Designing a minibinder for a Chlorobiaceae cyclase

Target cyclase: MHIQHSVIIRKPLEEVEAYLIDISNNCVWQEDVTESGLLTDGVIGKGTKAFEVRNIMNFPLRTEWKITAYQPGSSFSFASTSSVAPYEGTFNLEAVDMSTKVTFSFTIFHSGFNALFDPFMQGIFSRRFRKNLETLMTILENS

Starting binder: DRLREVFERYPDLVELIVKYNREALATLILFAEAYDTTDDEDEKEEVARRAERFLRSVEEELRRQ

All structures and outcomes here are computed predictions, and none has been tested by experiment.

1. Binder D36 touches target I56 and hydrogen-bonds to the M57 backbone, while binder E43 lies against target F120 and I124 and pairs with R127. What do D36L and E43W do? The variant is a far poorer predicted binder. L36 only grazes the target, and W43 meets target F120 and R127 without a salt bridge. Losing both polar links probably costs more than the hydrophobic surface returns.

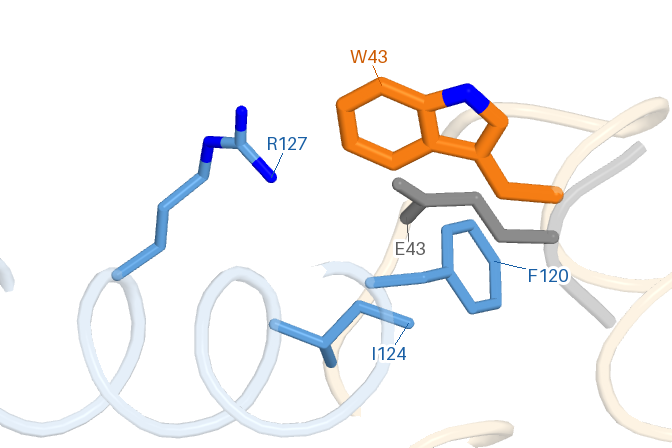
E43W beside target F120, I124 and R127, with the old side chain gray, the new one orange and target residues blue. Each close-up shows one of several predicted models, with close polar atoms joined by dashes; the text follows the consensus of the predictions, so the two can differ.

2. Binder A34 rests on target M121 and F125. What if A34K joins D36M and E43W, at the two sites just described? The set is predicted to be very harmful. No reliable pose emerges, perhaps partly because lysine brings bulk and charge to a hydrophobic patch.

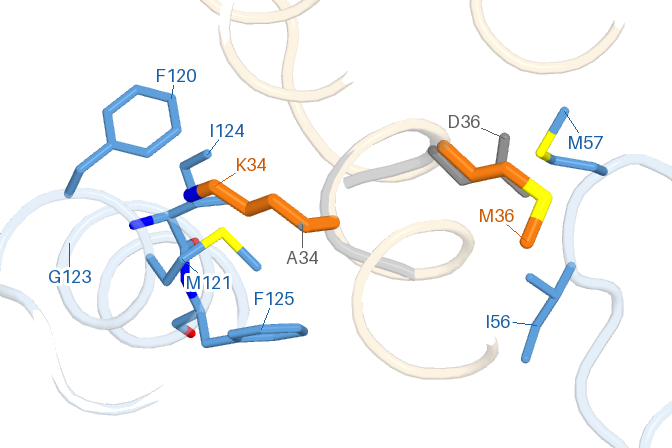
A34K and D36M, overlaid on the earlier pose, near target I56, M57, M121 and F125.

3. Binder E23 hydrogen-bonds to target S111, binder E43 pairs with target R127, and binder F54 touches target F113. How do E23D, E43D and F54P fare? They are expected to reduce affinity sharply. D23 moves to target H110, and D43 keeps its salt bridge but loses target I124. P54 makes no steady contact and may disrupt its helix.

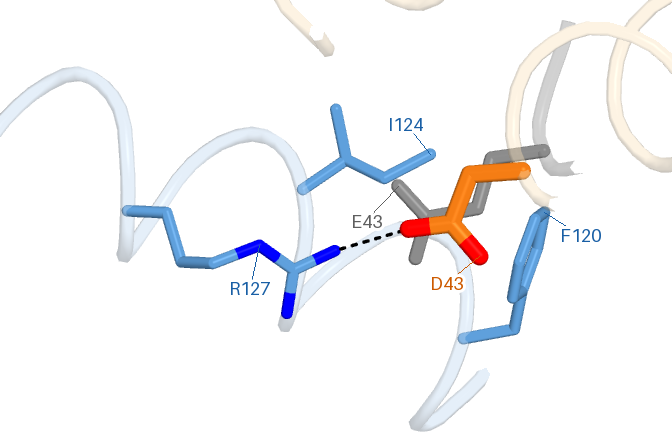
E43D with target F120, I124 and R127.

4. Binder L25 touches target V84, with binder E43 and F54 placed as before. What follows from L25I, E43Y and F54L? Predicted binding is much poorer. The complex cannot be placed confidently; tyrosine's inability to form a salt bridge with target R127 is one possible cause.

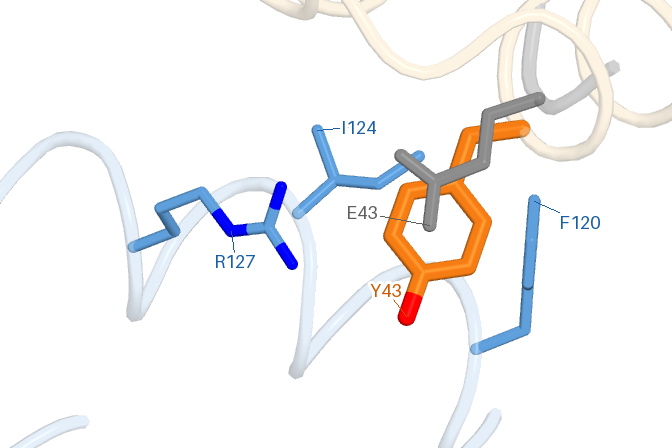
E43Y with target F120, I124 and R127.

5. Binder D36 sits against target I56 and M57, and binder E46 against target F120. What is the effect of D36Q and E46R? This pair makes a better predicted binder and becomes the running best. Q36 hydrogen-bonds to the backbone of both target N55 and M57, while R46 stays on target F120. Glutamine's longer, neutral amide may suit that backbone, and arginine may suit the nearby target D118.

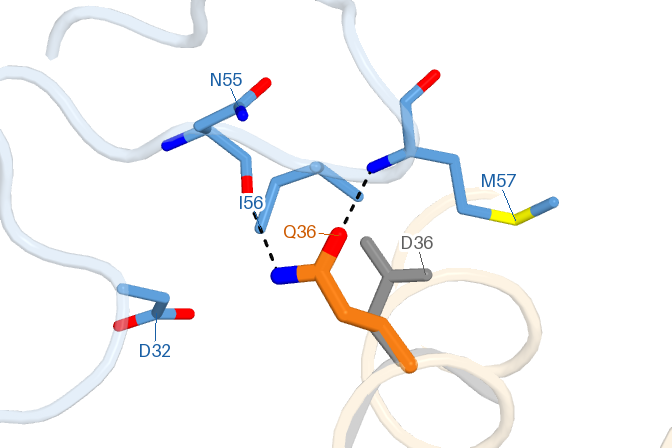
D36Q with target D32, N55, I56 and M57.

6. Binder L25 contacts target V84, and binder A32 contacts target M57. What happens with L25V and A32K? A large loss of affinity is expected. With no dependable pose the cause is uncertain, though valine favors helices less than leucine and lysine puts a charge beside methionine.

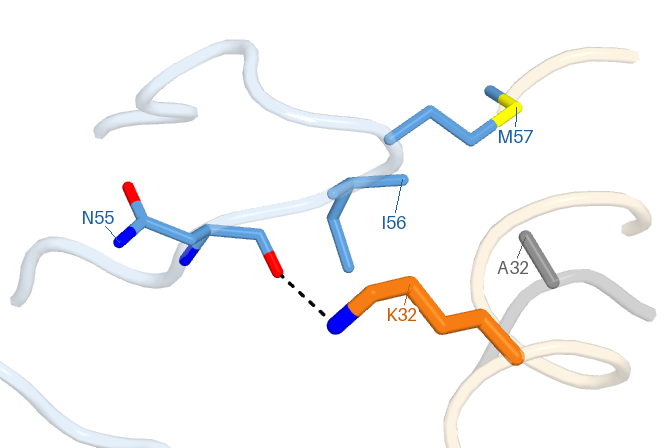
A32K with target N55, I56 and M57.

7. Binder A32 touches target M57, binder T37 touches target I124 and R128, and binder F54 touches target F113. How do A32L, T37A and F54V compare? They are expected to enhance affinity, and all enter the running best. L32 and V54 keep the same partners, A37 keeps target R128, and binder E23 and A24 gain contact with target F113. Smaller residues at 37 and 54 may let the binder settle differently.

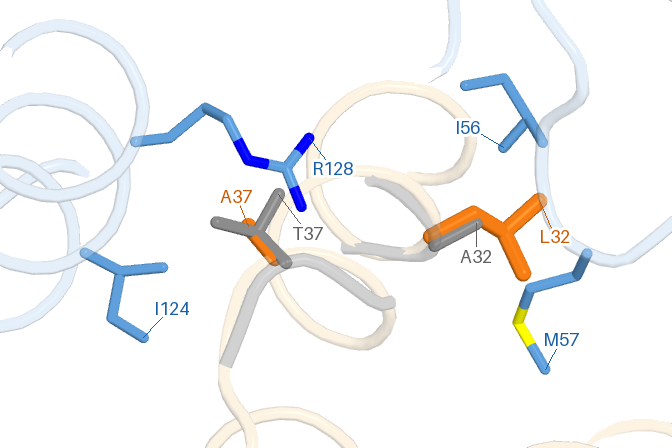
T37A and A32L with target I56, M57, I124 and R128.

8. Binder L30 now nestles among target A85, I108, F117 and F125, while binder L32 touches target M57. What comes of L30N and L32E? The result is a far poorer predicted binder, with no trustworthy pose. Both substitutions put polar groups against hydrophobic partners, which probably explains the loss.

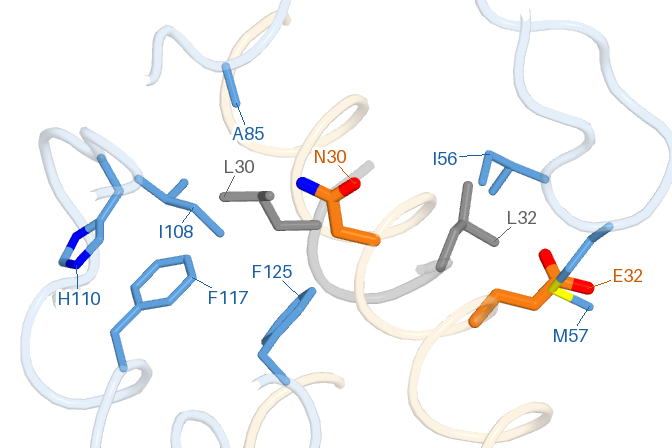
L30N and L32E, overlaid on the earlier pose, near target M57, A85, I108, F117 and F125.

9. Binder Q36 hydrogen-bonds to target D32, N55 and M57, binder A37 touches target R128, and binder V54 touches target F113. What about restoring the starting residues with Q36D, A37T and V54F? This is predicted to be very harmful. T37 regains target I124 and F54 stays on target F113, but D36 makes none of those hydrogen bonds, and binder E23 loses target G112 and F113. At least one of the three replaced residues appears to matter.

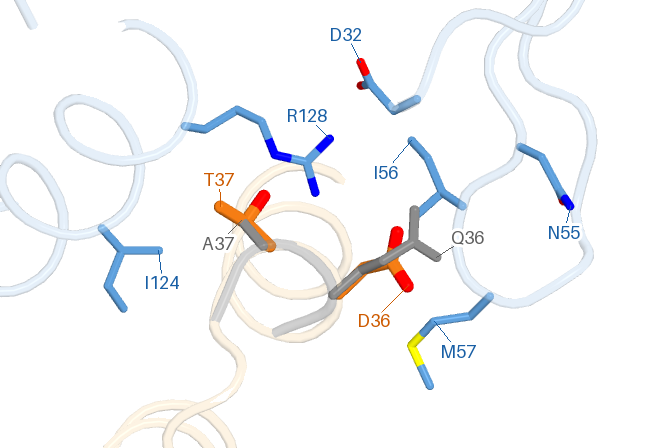
Q36D and A37T with target D32, N55, M57, I124 and R128.

10. Binder L3 grazes target M57, binder L32 rests on it, and binder A37 meets target R128. Where do L3E, L32I and A37Q lead? They give a much poorer predicted binder. No convincing pose is found, so contacts cannot explain the drop.

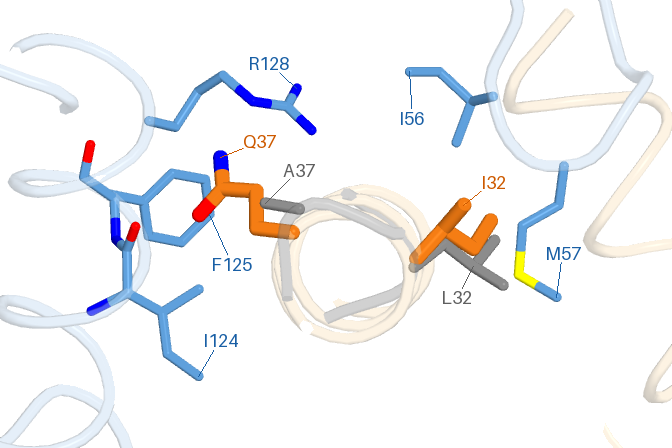
A37Q and L32I, overlaid on the earlier pose, near target M57, I124 and R128.

11. Binder A26 touches target V84, binder E33 pairs with target R54 and lies on I56 and F125, and binder Q36 has its three hydrogen-bond partners. What do A26V, E33A and Q36A change? Affinity is expected to fall. V26 adds target A85, but A33 keeps only target F125 and A36 hardly reaches the target. The lost salt bridge and hydrogen bonds likely outweigh the added packing.

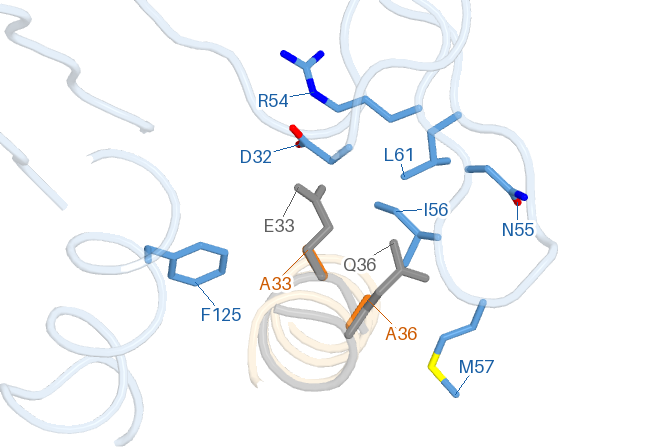
Q36A and E33A with target D32, R54, N55, I56, M57 and F125.

12. Binder Y35 touches target M57, binder Q36 bonds to that residue's backbone, and binder R46 lies on target F120. How does the binder take Y35R, Q36S and R46P? The combination is predicted to be severely harmful, and its pose is uncertain. Proline may break the helix, and serine may be too short to replace glutamine.

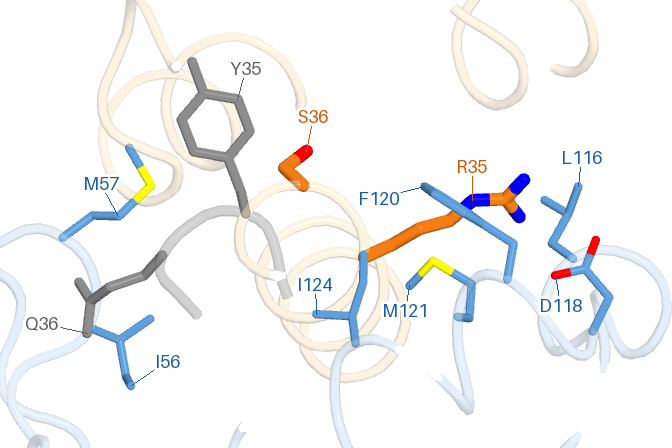
Q36S and Y35R, overlaid on the earlier pose, near target I56, M57, F120 and M121.

13. Binder E23 hydrogen-bonds to target S111 and G112, binder A24 touches target F113, and binder L30 occupies its hydrophobic pocket. What results from E23A, A24M and L30Y? Expected affinity drops steeply, and no reliable pose remains. Alanine gives up glutamate's hydrogen-bonding group, and tyrosine may be too large or polar for the pocket.

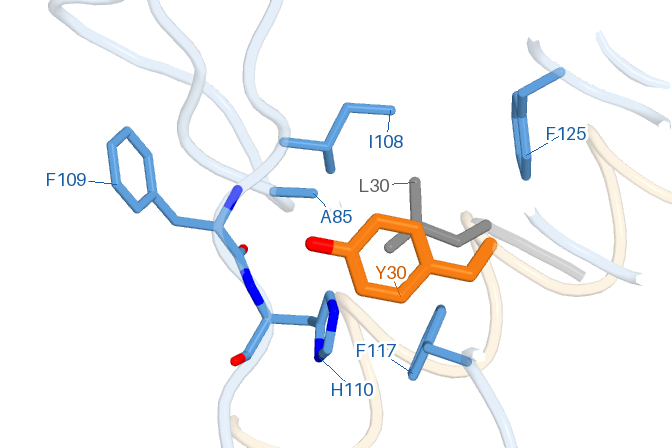
L30Y, overlaid on the earlier pose, near target A85, I108, F117 and F125.

14. Binder D1 brushes target M57, binder I29 touches target V84, and binder Q36 bonds to target D32, N55 and M57. What is the verdict on D1Q, I29A and Q36E? The variant is a poorer predicted binder. Q1 and A29 keep the same partners, but E36 loses all three hydrogen bonds, although its backbone gains one to target R128. Glutamate matches glutamine in length, so the missing amide donor may be the problem.

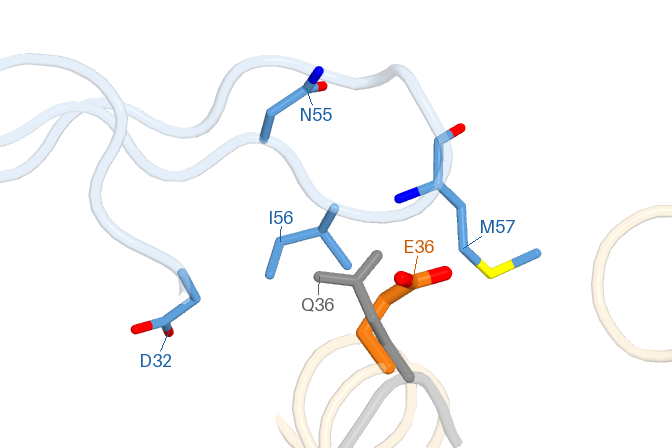
Q36E with target D32, N55, I56 and M57.

15. Binder T27 touches target F113 and F117, and binder L32 touches target M57. Binder R50 pairs with target D118, bonds to the L116 backbone and lies on F120 and M121. What do T27A, L32A and R50Y bring? They are predicted to be helpful and pass into the running best. Both alanines keep their partners, while Y50 packs against all four of arginine's target partners and hydrogen-bonds to D118. A ring with a polar tip plausibly suits this mixed surface, though no step isolates it.

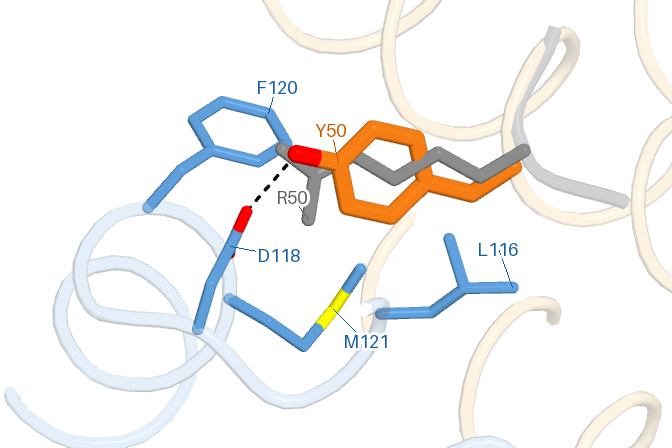
R50Y with target L116, D118, F120 and M121.

16. Binder A27 rests on target F113 and F117, binder T38 skims target I124, and binder E43 still pairs with target R127. How do A27P, T38Y and E43F turn out? Predicted binding is far poorer, with no dependable pose. Proline may distort the main contact helix, and phenylalanine cannot keep the salt bridge.

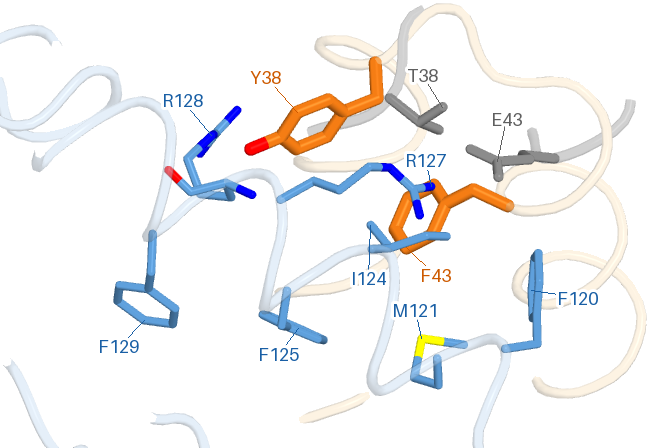
E43F and T38Y, overlaid on the earlier pose, near target F120, I124 and R127.

17. Binder E33 pairs with target R54, while binder R46 lies on target F120 and now pairs with D118. What do E33D and R46W do? They are expected to reduce affinity greatly. D33 switches to target R128, and W46 packs on target D118, F120 and M121 without a salt bridge. Losing the two earlier charge pairs probably outweighs these gains.

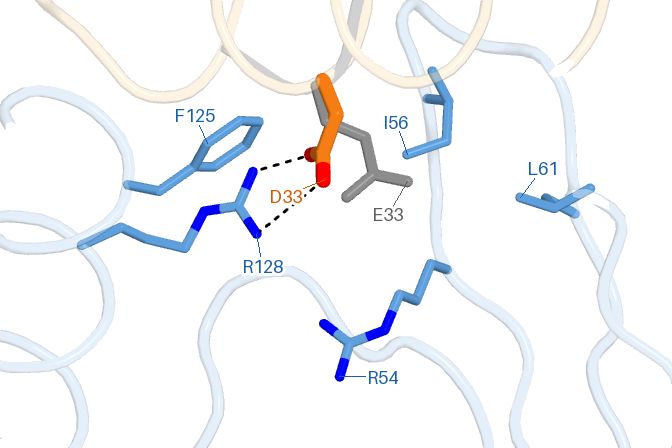
E33D with target R54, I56, F125 and R128.

The best design comes from step 15. It carries T27A, D36Q, T37A, E46R, R50Y and F54V, and is a far better predicted binder than the start.

Final binder: DRLREVFERYPDLVELIVKYNREALAALILFAEAYQATDDEDEKERVARYAERVLRSVEEELRRQ

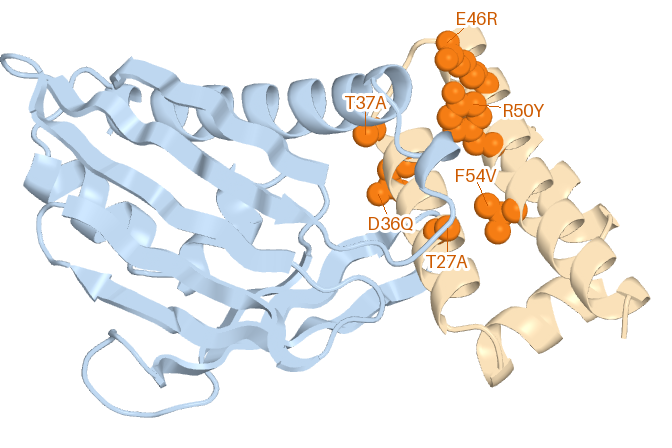
The final complex, with the target pale blue, the binder pale orange and the changed side chains as orange spheres.

Because every step combines substitutions, preferences at single positions remain inferences. The predictions favor a hydrophobic core, with binder L30 against target A85, I108, F117 and F125, binder F31 against target L116, F117 and M121, and binder L25 and I29 on target V84. Small residues suit binder positions 27, 34 and 37, valine suits 54, and either alanine or leucine serves at 32.

Around that core, they favor binder Q36 for the backbone of target N55 and M57, binder E23 at the target's S111–F113 loop, and binder Y50 over target D118 and F120. Three salt bridges join binder E33, E43 and R46 to target R54, R127 and D118, respectively. The predictions argue against prolines in the contact helices, polar or charged groups at binder positions 30, 32 and 34, shortening the interface glutamates, and trading salt bridges for aromatic bulk.